The target was a helix-turn-helix protein from Micrococcales.

Target sequence: MRRDALVEDLDARQQEAAARDGVELLSVLSDSGLAWRDVAKLAGVTVPAVQKWRRGEGMSGARRLALARIVAMLDILGEHFVSDPASWLEMPVKDGVAISRLQLLAQGRFDLVLLLIADDTAPAVEVDRILDEYDADWRSTLIDDQFESFLASDGVVSIKVAAQA

Starting binder sequence: SREENKEVLDKLLEELKEMRRIIKSIDTDDKLLLRALSFAFNVLFEMLNKINVMYNLGGDPEEIAKSLELLGKAIEKHMRIVKAVFEAAQ

Predicted complex (target, then binder):
């Protein structure tokens, strides 16, 4: 039910964004800091295809709608005060995990990214449930060397290698 | 003031964007090092986002200014590390 409402909001925003020109949609995506290879991946096309679109060659309605959905997602991120959405998407879903939020979008899992941003206080258990739903085998890809932050004696936030449990 | 806090927020965001760009440009096989730098960036970026939320929701300007000062020092420290690693990898 909560997920359904989030997806319905995304769908409505997508339809509104789809009224924009394809060149305008590409400009919004580039201005957000997304690399063209990531735009291509998210739109389900090759980088050369994106370069043709940049030169003014026509894009299909399906690809225009795909770009509009990405723009709609960026709008939602902005409303949750994500200052640099491109960087946020490139970050792993959870520290030590090989899966990025961008990868979730590339696999069509906009719903899972919406769940990640809708819960500002999401406990570690909720993030693990999202990962379980995406890839039941995600724990096999964990990177053993994990990090943690701490407040150093000089009052500056610093990092260290987390102790193995 | 609120106006001063906005200016600092914008400045720190630009510094974090630069840090990210430098990290991405480091040419090294050392995966552990790159993960450590990225983890530090993630922590600092999350701190900025939390302060940005407080700012936009009308949080106490003095508490926001104090938080921004601490974040700024952390960004400066980690930017020096990021730049040193970049220089060493050339």
């Amino acid at each position: 039910m909560r997920r359904d409402a989030l997806v319905e909001d995304l769908d409505a925003r997508q339809q509104e964004a789809a009224a924009r020109d394809g060149v305008e949609l590409l400009s919004v995506l580039s201005d957000s800091g997304l690399a063209w290879r990531d735009v291509a991946k998210l739109a389900g096309v090759t980088v050369p295809a994106v370069q043709k679109w940049r030169r003014g060659e026509g894009m299909s309605g399906a690809r225009r709608l795909a770009l509009a959905r990405i723009v709609a997602m960026l709008d939602i991120l902005g409303e949750h005060f994500v200052s640099d959405p491109a960087s946020w998407l490139e970050m792993p879903v959870k520290d030590g995990v090989a899966i990025s939020r961008l990868q979730l979008l590339a696999q069509g899992r906009f719903d899972l990214v919406l769940l990640l941003i809708a819960d500002d206080t999401a406990p570690a258990v909720e993030v693990d449930r999202i990962l379980d739903e995406y890839d039941a085998d995600w724990r096999s890809t964990l990177i053993d060397d994990q990090f943690e932050s701490f407040l150093a004696s000089d009052g500056v936030v610093s990092i260290k290698v987390a102790a193995q449990a | 003031s609120r106006e001063e806090n906005k200016e600092v927020l914008d400045k720190l965001l630009e510094e974090l964007k630069e840090m990210r760009r430098i990290i991405k440009s480091i040419d090294t096989d050392d995966k552990l090092l790159l993960r450590a730098l990225s983890f530090a960036f993630n922590v600092l970026f999350e701190m900025l986002n939390k302060i940005n939320v407080m700012y936009n929701l009308g949080g106490d300007p003095e508490e926001i200014a104090k938080s921004l000062e601490l974040l700024g020092k952390a960004i400066e420290k980690h930017m020096r590390i990021v730049k040193a690693v970049f220089e060493a990898a050339q």

All structures and binding effects described here were predicted by computation, and none was measured in the laboratory.

## Trial 1: A36Y

Binder A36, in helix 2, rested against F147 on a target strand. Changing it to tyrosine was predicted to stabilize the complex. Y36 kept the F147 contact and also reached target I159, while helix 3 of the binder exchanged some of its contacts. The larger side chain probably covered this hydrophobic patch better than a methyl group could. A36Y was carried forward.

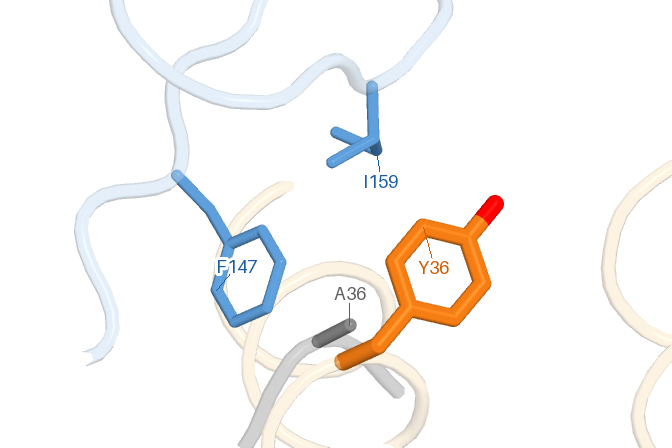
A36Y beside target F147 and I159, with the old side chain in gray, the new one in orange and target residues in blue. Each close-up shows one of several predicted models, with close polar atoms joined by dashes; the text goes by what most predictions agree on, which may be fewer bonds.

## Trial 2: L13I and F45Y

Binder L13, in helix 1, touched target S83, and F45, in helix 2, lay against target D84, S87, W88 and M91. Together, L13I and F45Y gave a large predicted gain.

I13 still met S83. Y45 stayed against D84, W88 and M91 and added a hydrogen bond to the D84 backbone. That bond or a better fit of isoleucine might have contributed, but neither edit was tested alone. Both were carried forward.

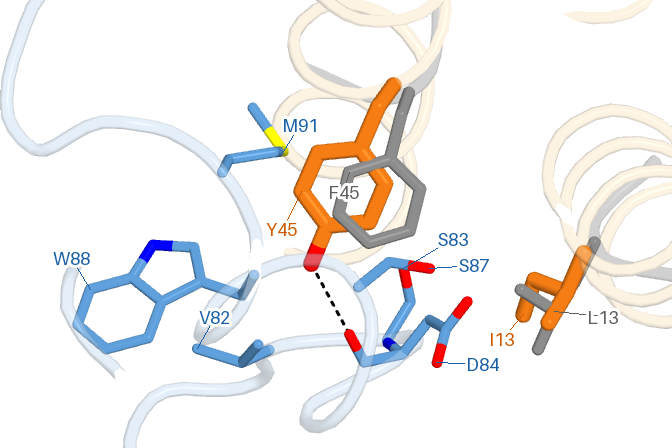
F45Y and L13I with target V82, S83, D84, S87, W88 and M91.

## Trial 3: L32F

L32F put an aromatic ring in binder helix 2, where leucine had touched target F147. Predicted stability was about level with the best design so far. F32 reached target D145 and V161 as well as F147, so broader nonpolar contact apparently offered little at this partly acidic spot. Leucine was retained.

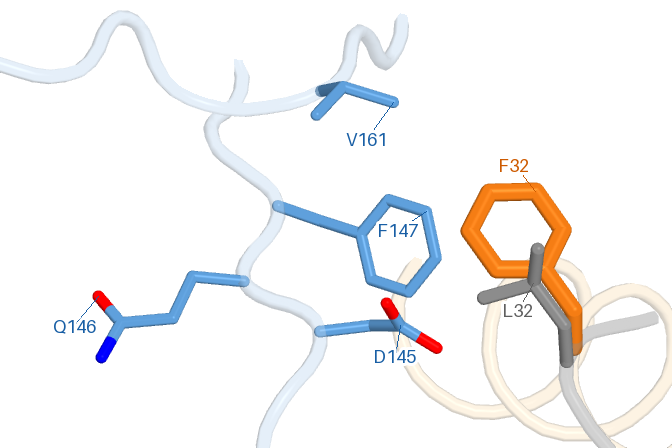
L32F with target D145, Q146, F147 and V161.

## Trial 4: I13P and L32M

These edits replaced binder I13, which contacted target S83, and L32, which contacted target F147. The pair was expected to hurt binding and was dropped.

P13 only grazed S83, whereas M32 kept the F147 contact. Binder L57 also came away from target F81. Proline lacks the backbone hydrogen that a helix uses for bonding, which made it the likelier cause, although the trial did not separate the edits.

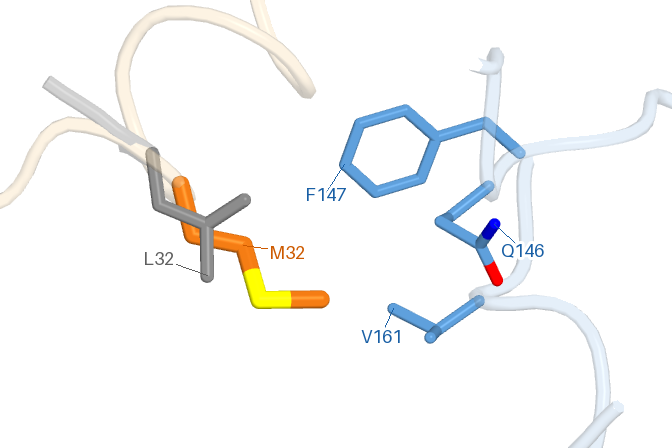
L32M with target Q146, F147 and V161.

## Trial 5: K17A and N56M

Binder K17, in helix 1, lay against target D84, and N56, in helix 2, against the target loop residue F81. Combining K17A with N56M was predicted to destabilize the complex.

A17 scarcely reached D84, M56 remained on F81, and binder K77 lost its hydrogen bond to target S158. Removing a long, positive side chain beside an aspartate was a plausible cost, but the methionine could also have been responsible. Neither edit was kept.

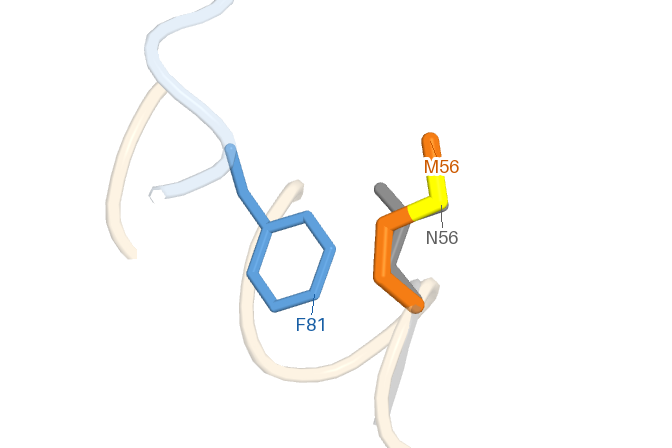
N56M beside target F81.

## Trial 6: Y36E and E46D

In binder helix 2, Y36 spanned target F147 and I159, while E46 only brushed target M91. Making Y36E and E46D together left predicted binding essentially unchanged.

E36 held on to F147 but not I159, and D46 remained at the fringe of M91. The carbon stem of glutamate may have stood in for part of the ring, or the edits may have offset each other. They were not adopted.

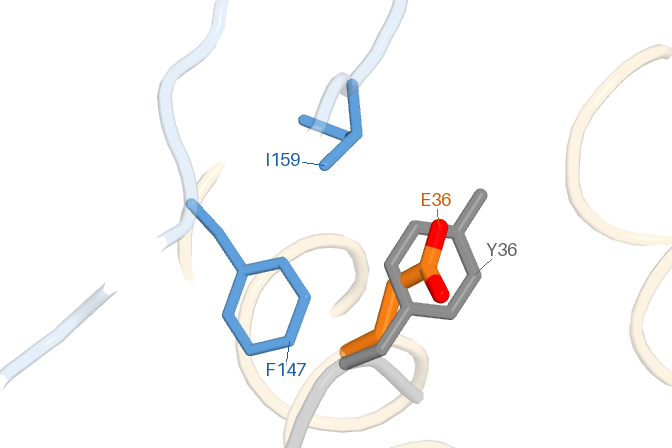
Y36E with target F147 and I159.

## Trial 7: R20D

Binder R20, in helix 1, leaned on target S87 and formed a salt bridge with E90, both in a target helix. Reversing its charge with R20D produced a large predicted loss.

The salt bridge and the S87 contact disappeared, and D20 placed a negative charge close to E90. Binder R35 and K73 also lost contact with target I143 and V156, respectively. Turning attraction into repulsion was the most likely explanation, and the edit was rejected.

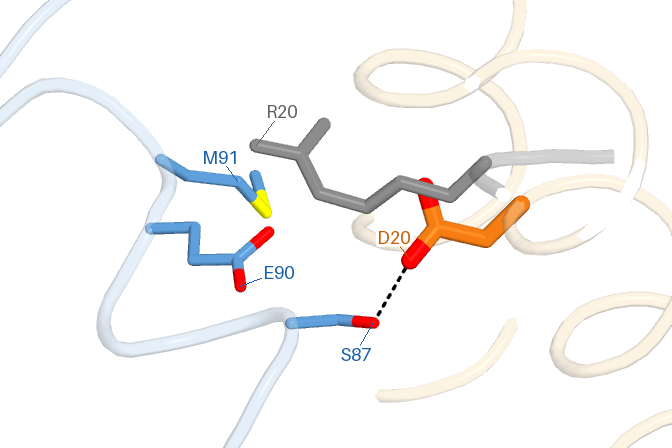
R20D with target S87, E90 and M91.

## Trial 8: R20A

R20A replaced the same binder arginine, the partner of target S87 and E90, with a small neutral residue. This was expected to hurt, though less severely than aspartate.

A20 made only glancing contact with S87 and could not pair with E90. Read together, the variants suggested that the arginine was useful in itself and that a negative charge added a further penalty. R20 stayed.

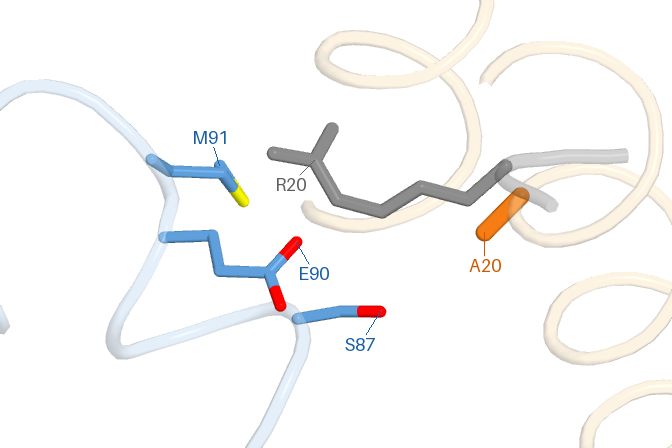
R20A with target S87, E90 and M91.

## Trial 9: K77W

Binder K77, in helix 3, donated a hydrogen bond to S158 on a target strand. Substituting tryptophan was predicted to make little difference. W77 found no lasting contact with the target, while binder R35 gained a hydrogen bond to the backbone of target D144. The S158 bond therefore seemed dispensable, or at least easily compensated. The edit was not kept.

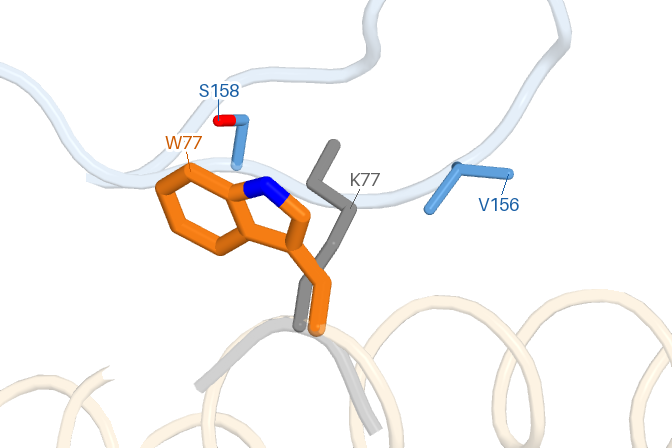
K77W with target V156 and S158.

## Trial 10: Y36E and E46A

Y36E again removed the binder ring that covered target F147 and I159, this time alongside E46A, at the edge of target M91. The result was a predicted loss against the best design so far, and both edits were discarded.

E36 touched F147 as before, and A46 had no persistent target contact. Because this variant differed from trial 6 only at position 46, aspartate appeared preferable to alanine there, at least alongside E36. The marginal contact with M91 did not explain why.

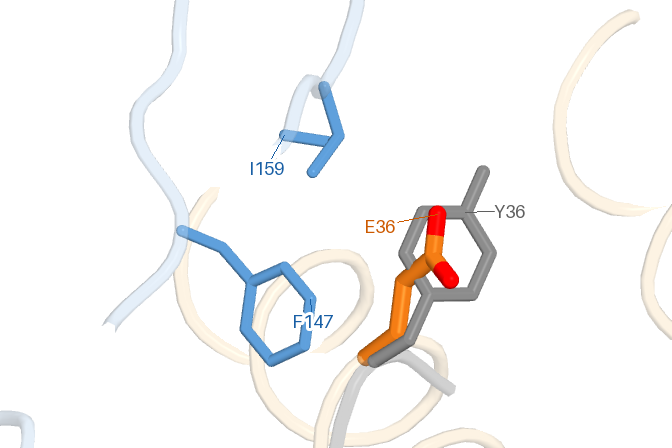
Y36E beside target F147 and I159.

## Trial 11: F39Y and F41Y

Each edit added a hydroxyl to a ring in binder helix 2. F39 sat against target F147, E148 and I159, and F41 against target S87. The pair was expected to be roughly neutral.

Y39 preserved its contacts and bonded to the F147 backbone, while Y41 formed a hydrogen bond to S87. These new bonds may only have repaid the cost of taking polar groups out of water. Both phenylalanines were retained.

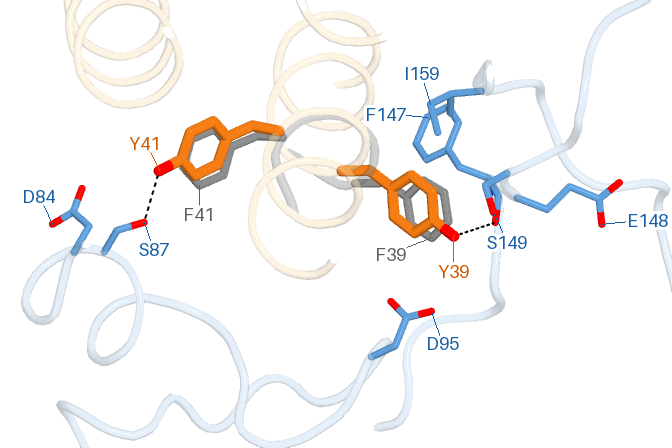
F39Y and F41Y with target D84, S87, D95, F147, E148, S149 and I159.

## Trial 12: L70F

Binder L70, in helix 3, skimmed target D154, G155 and V156. Enlarging it to phenylalanine brought no clear predicted gain or loss. F70 settled against target L151 and V157, and binder K77 replaced K73 against target V156. The ring seemed to redistribute contacts along this helix without improving the overall fit, and it was not carried forward.

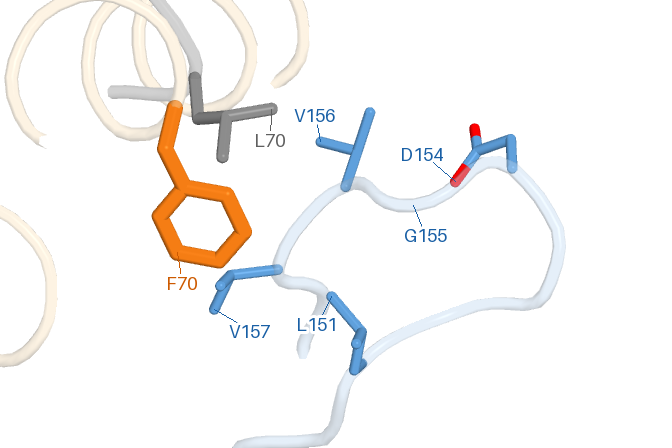
L70F with target L151, D154, G155, V156 and V157.

## Trial 13: N52T

Binder N52, in helix 2, hydrogen-bonded to the backbone of target F81 and touched target S83. N52T was predicted to destabilize the complex.

T52 hardly reached either residue. Binder N49 also lost its bond to the S83 backbone, and binder K77 its bond to target S158. Threonine is polar, but it was probably too short to replace the amide that anchored this target loop. N52 was kept.

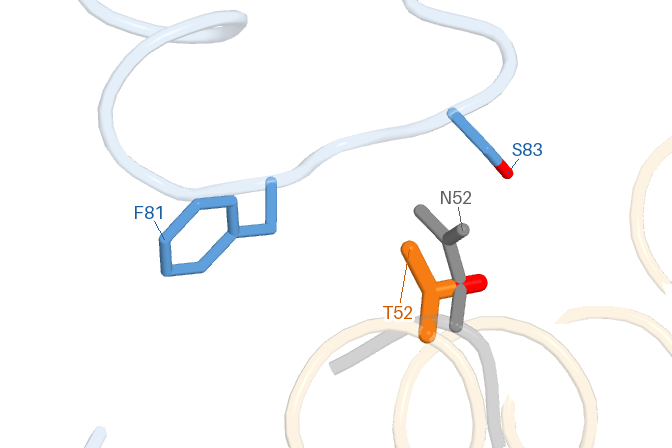
N52T with target F81 and S83.

## Trial 14: L32R and Y45F

Binder L32 touched target F147, while Y45 contacted target D84, W88 and M91 and bonded to the D84 backbone. Introducing R32 and returning to F45 was expected to help, and this became the best design so far.

R32 formed a salt bridge with target D145. F45 gave up the backbone bond but lay against D84, S87, W88 and M91. The new charge pair was a plausible source of the gain, though neither edit was isolated. The result also cautioned against crediting trial 2 to the tyrosine hydroxyl alone.

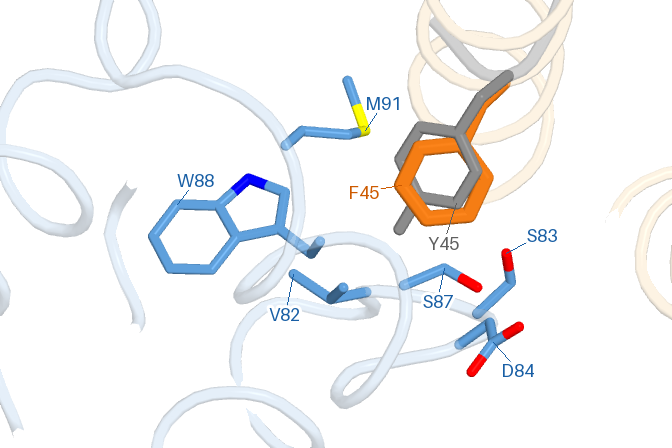
Y45F with target V82, S83, D84, S87, W88 and M91.

## Trial 15: F39Y

F39Y was next made alone, with binder F39 now contacting target D95, F147, E148 and I159. The predicted stability of the complex hardly moved. Y39 maintained those contacts and again bonded to the F147 backbone. As in trial 11, the ring seemed to supply what the site needed, with no net benefit from the hydroxyl. F39 remained.

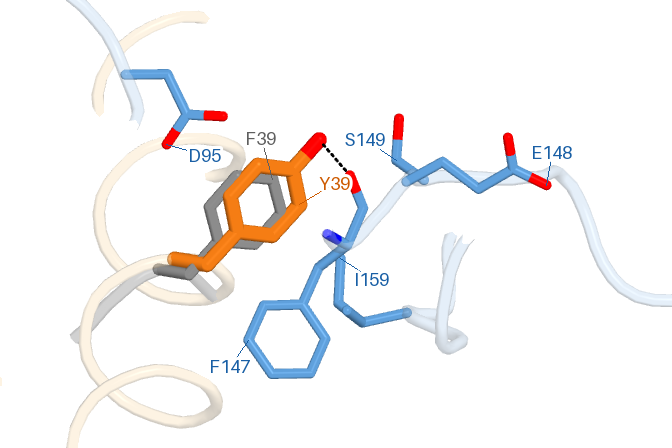
F39Y with target D95, F147, E148, S149 and I159.

## Trial 16: V43E

Binder V43, in helix 2, met the target strand residues S149 and I159. Glutamate in its place was expected neither to help nor to hurt appreciably.

E43 gained a hydrogen bond to S149 but lost the I159 contact, and binder K77 lost a salt bridge with target D154. The new bond may have roughly balanced what was given up. Valine was retained.

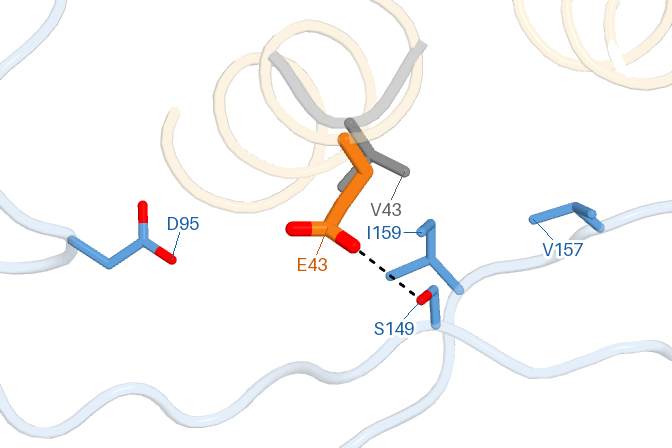
V43E with target D95, S149, V157 and I159.

## Trial 17: F41H

Binder F41, in helix 2, rested on target S87. Exchanging it for the smaller, more polar histidine gave a predicted gain, and the edit was kept.

H41 itself made no consistent target contact. However, binder R20 regained its contact with S87, and R32 added contact with target F147 and a hydrogen bond to the D145 backbone. Binder K77 let go of target D154 and V156. The benefit was probably indirect, perhaps because a smaller ring let other side chains settle more closely.

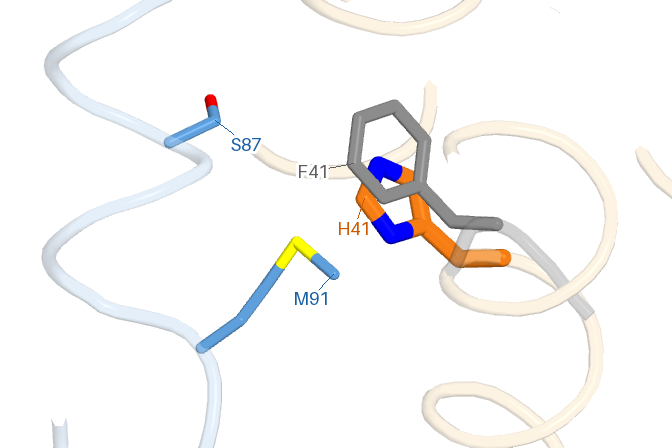
F41H with target S87 and M91.

## The final design

The design from trial 17 was the best overall, with a large predicted gain over the start. It carried L13I, L32R, A36Y and F41H, with position 45 back at phenylalanine, and its interface was modelled with confidence.

Final binder sequence: SREENKEVLDKLIEELKEMRRIIKSIDTDDKRLLRYLSFAHNVLFEMLNKINVMYNLGGDPEEIAKSLELLGKAIEKHMRIVKAVFEAAQ

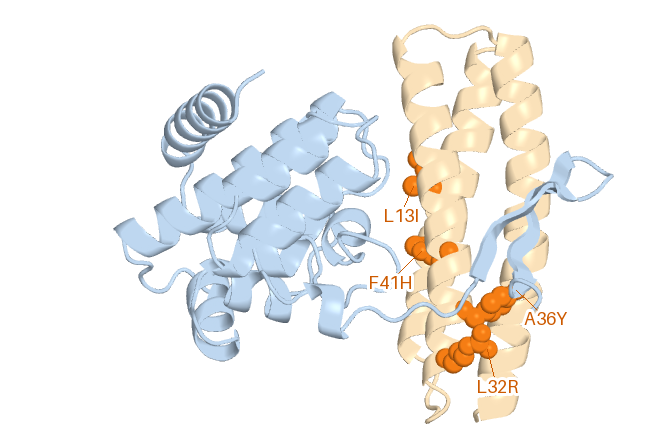
The whole final complex, with the target in pale blue, the binder in pale orange and side chains that differ from the start as orange spheres.

## What the predictions favored

The predictions favored positive binder side chains opposite the target's acidic residues. The clearest case was R20, which paired with target E90, as did the unedited K24. R32 and R35 at target D145, and K17 beside target D84, fitted the same pattern with less direct support.

Binder helix 2 carried most of the interface. Y36, F39, A40 and V43 covered the target strands around F147 and I159, where tyrosine was preferred to alanine at 36 and either phenylalanine or tyrosine served at 39. An aromatic ring at binder position 45 covered target W88 and M91. The amides of binder N49 and N52 held the backbone of the target loop at S83 and F81, with I13 alongside. At binder position 41, histidine was preferred to phenylalanine despite its lack of a lasting contact.

The binder edits to avoid were removing or reversing the charge at 20 and replacing the amide at 52 with threonine. Proline at 13 and alanine at 17 or 46 were also suspect, though each came with another edit. Larger rings at 32, 70 or 77 and extra hydrogen bonds from 39, 41 or 43 brought no predicted advantage.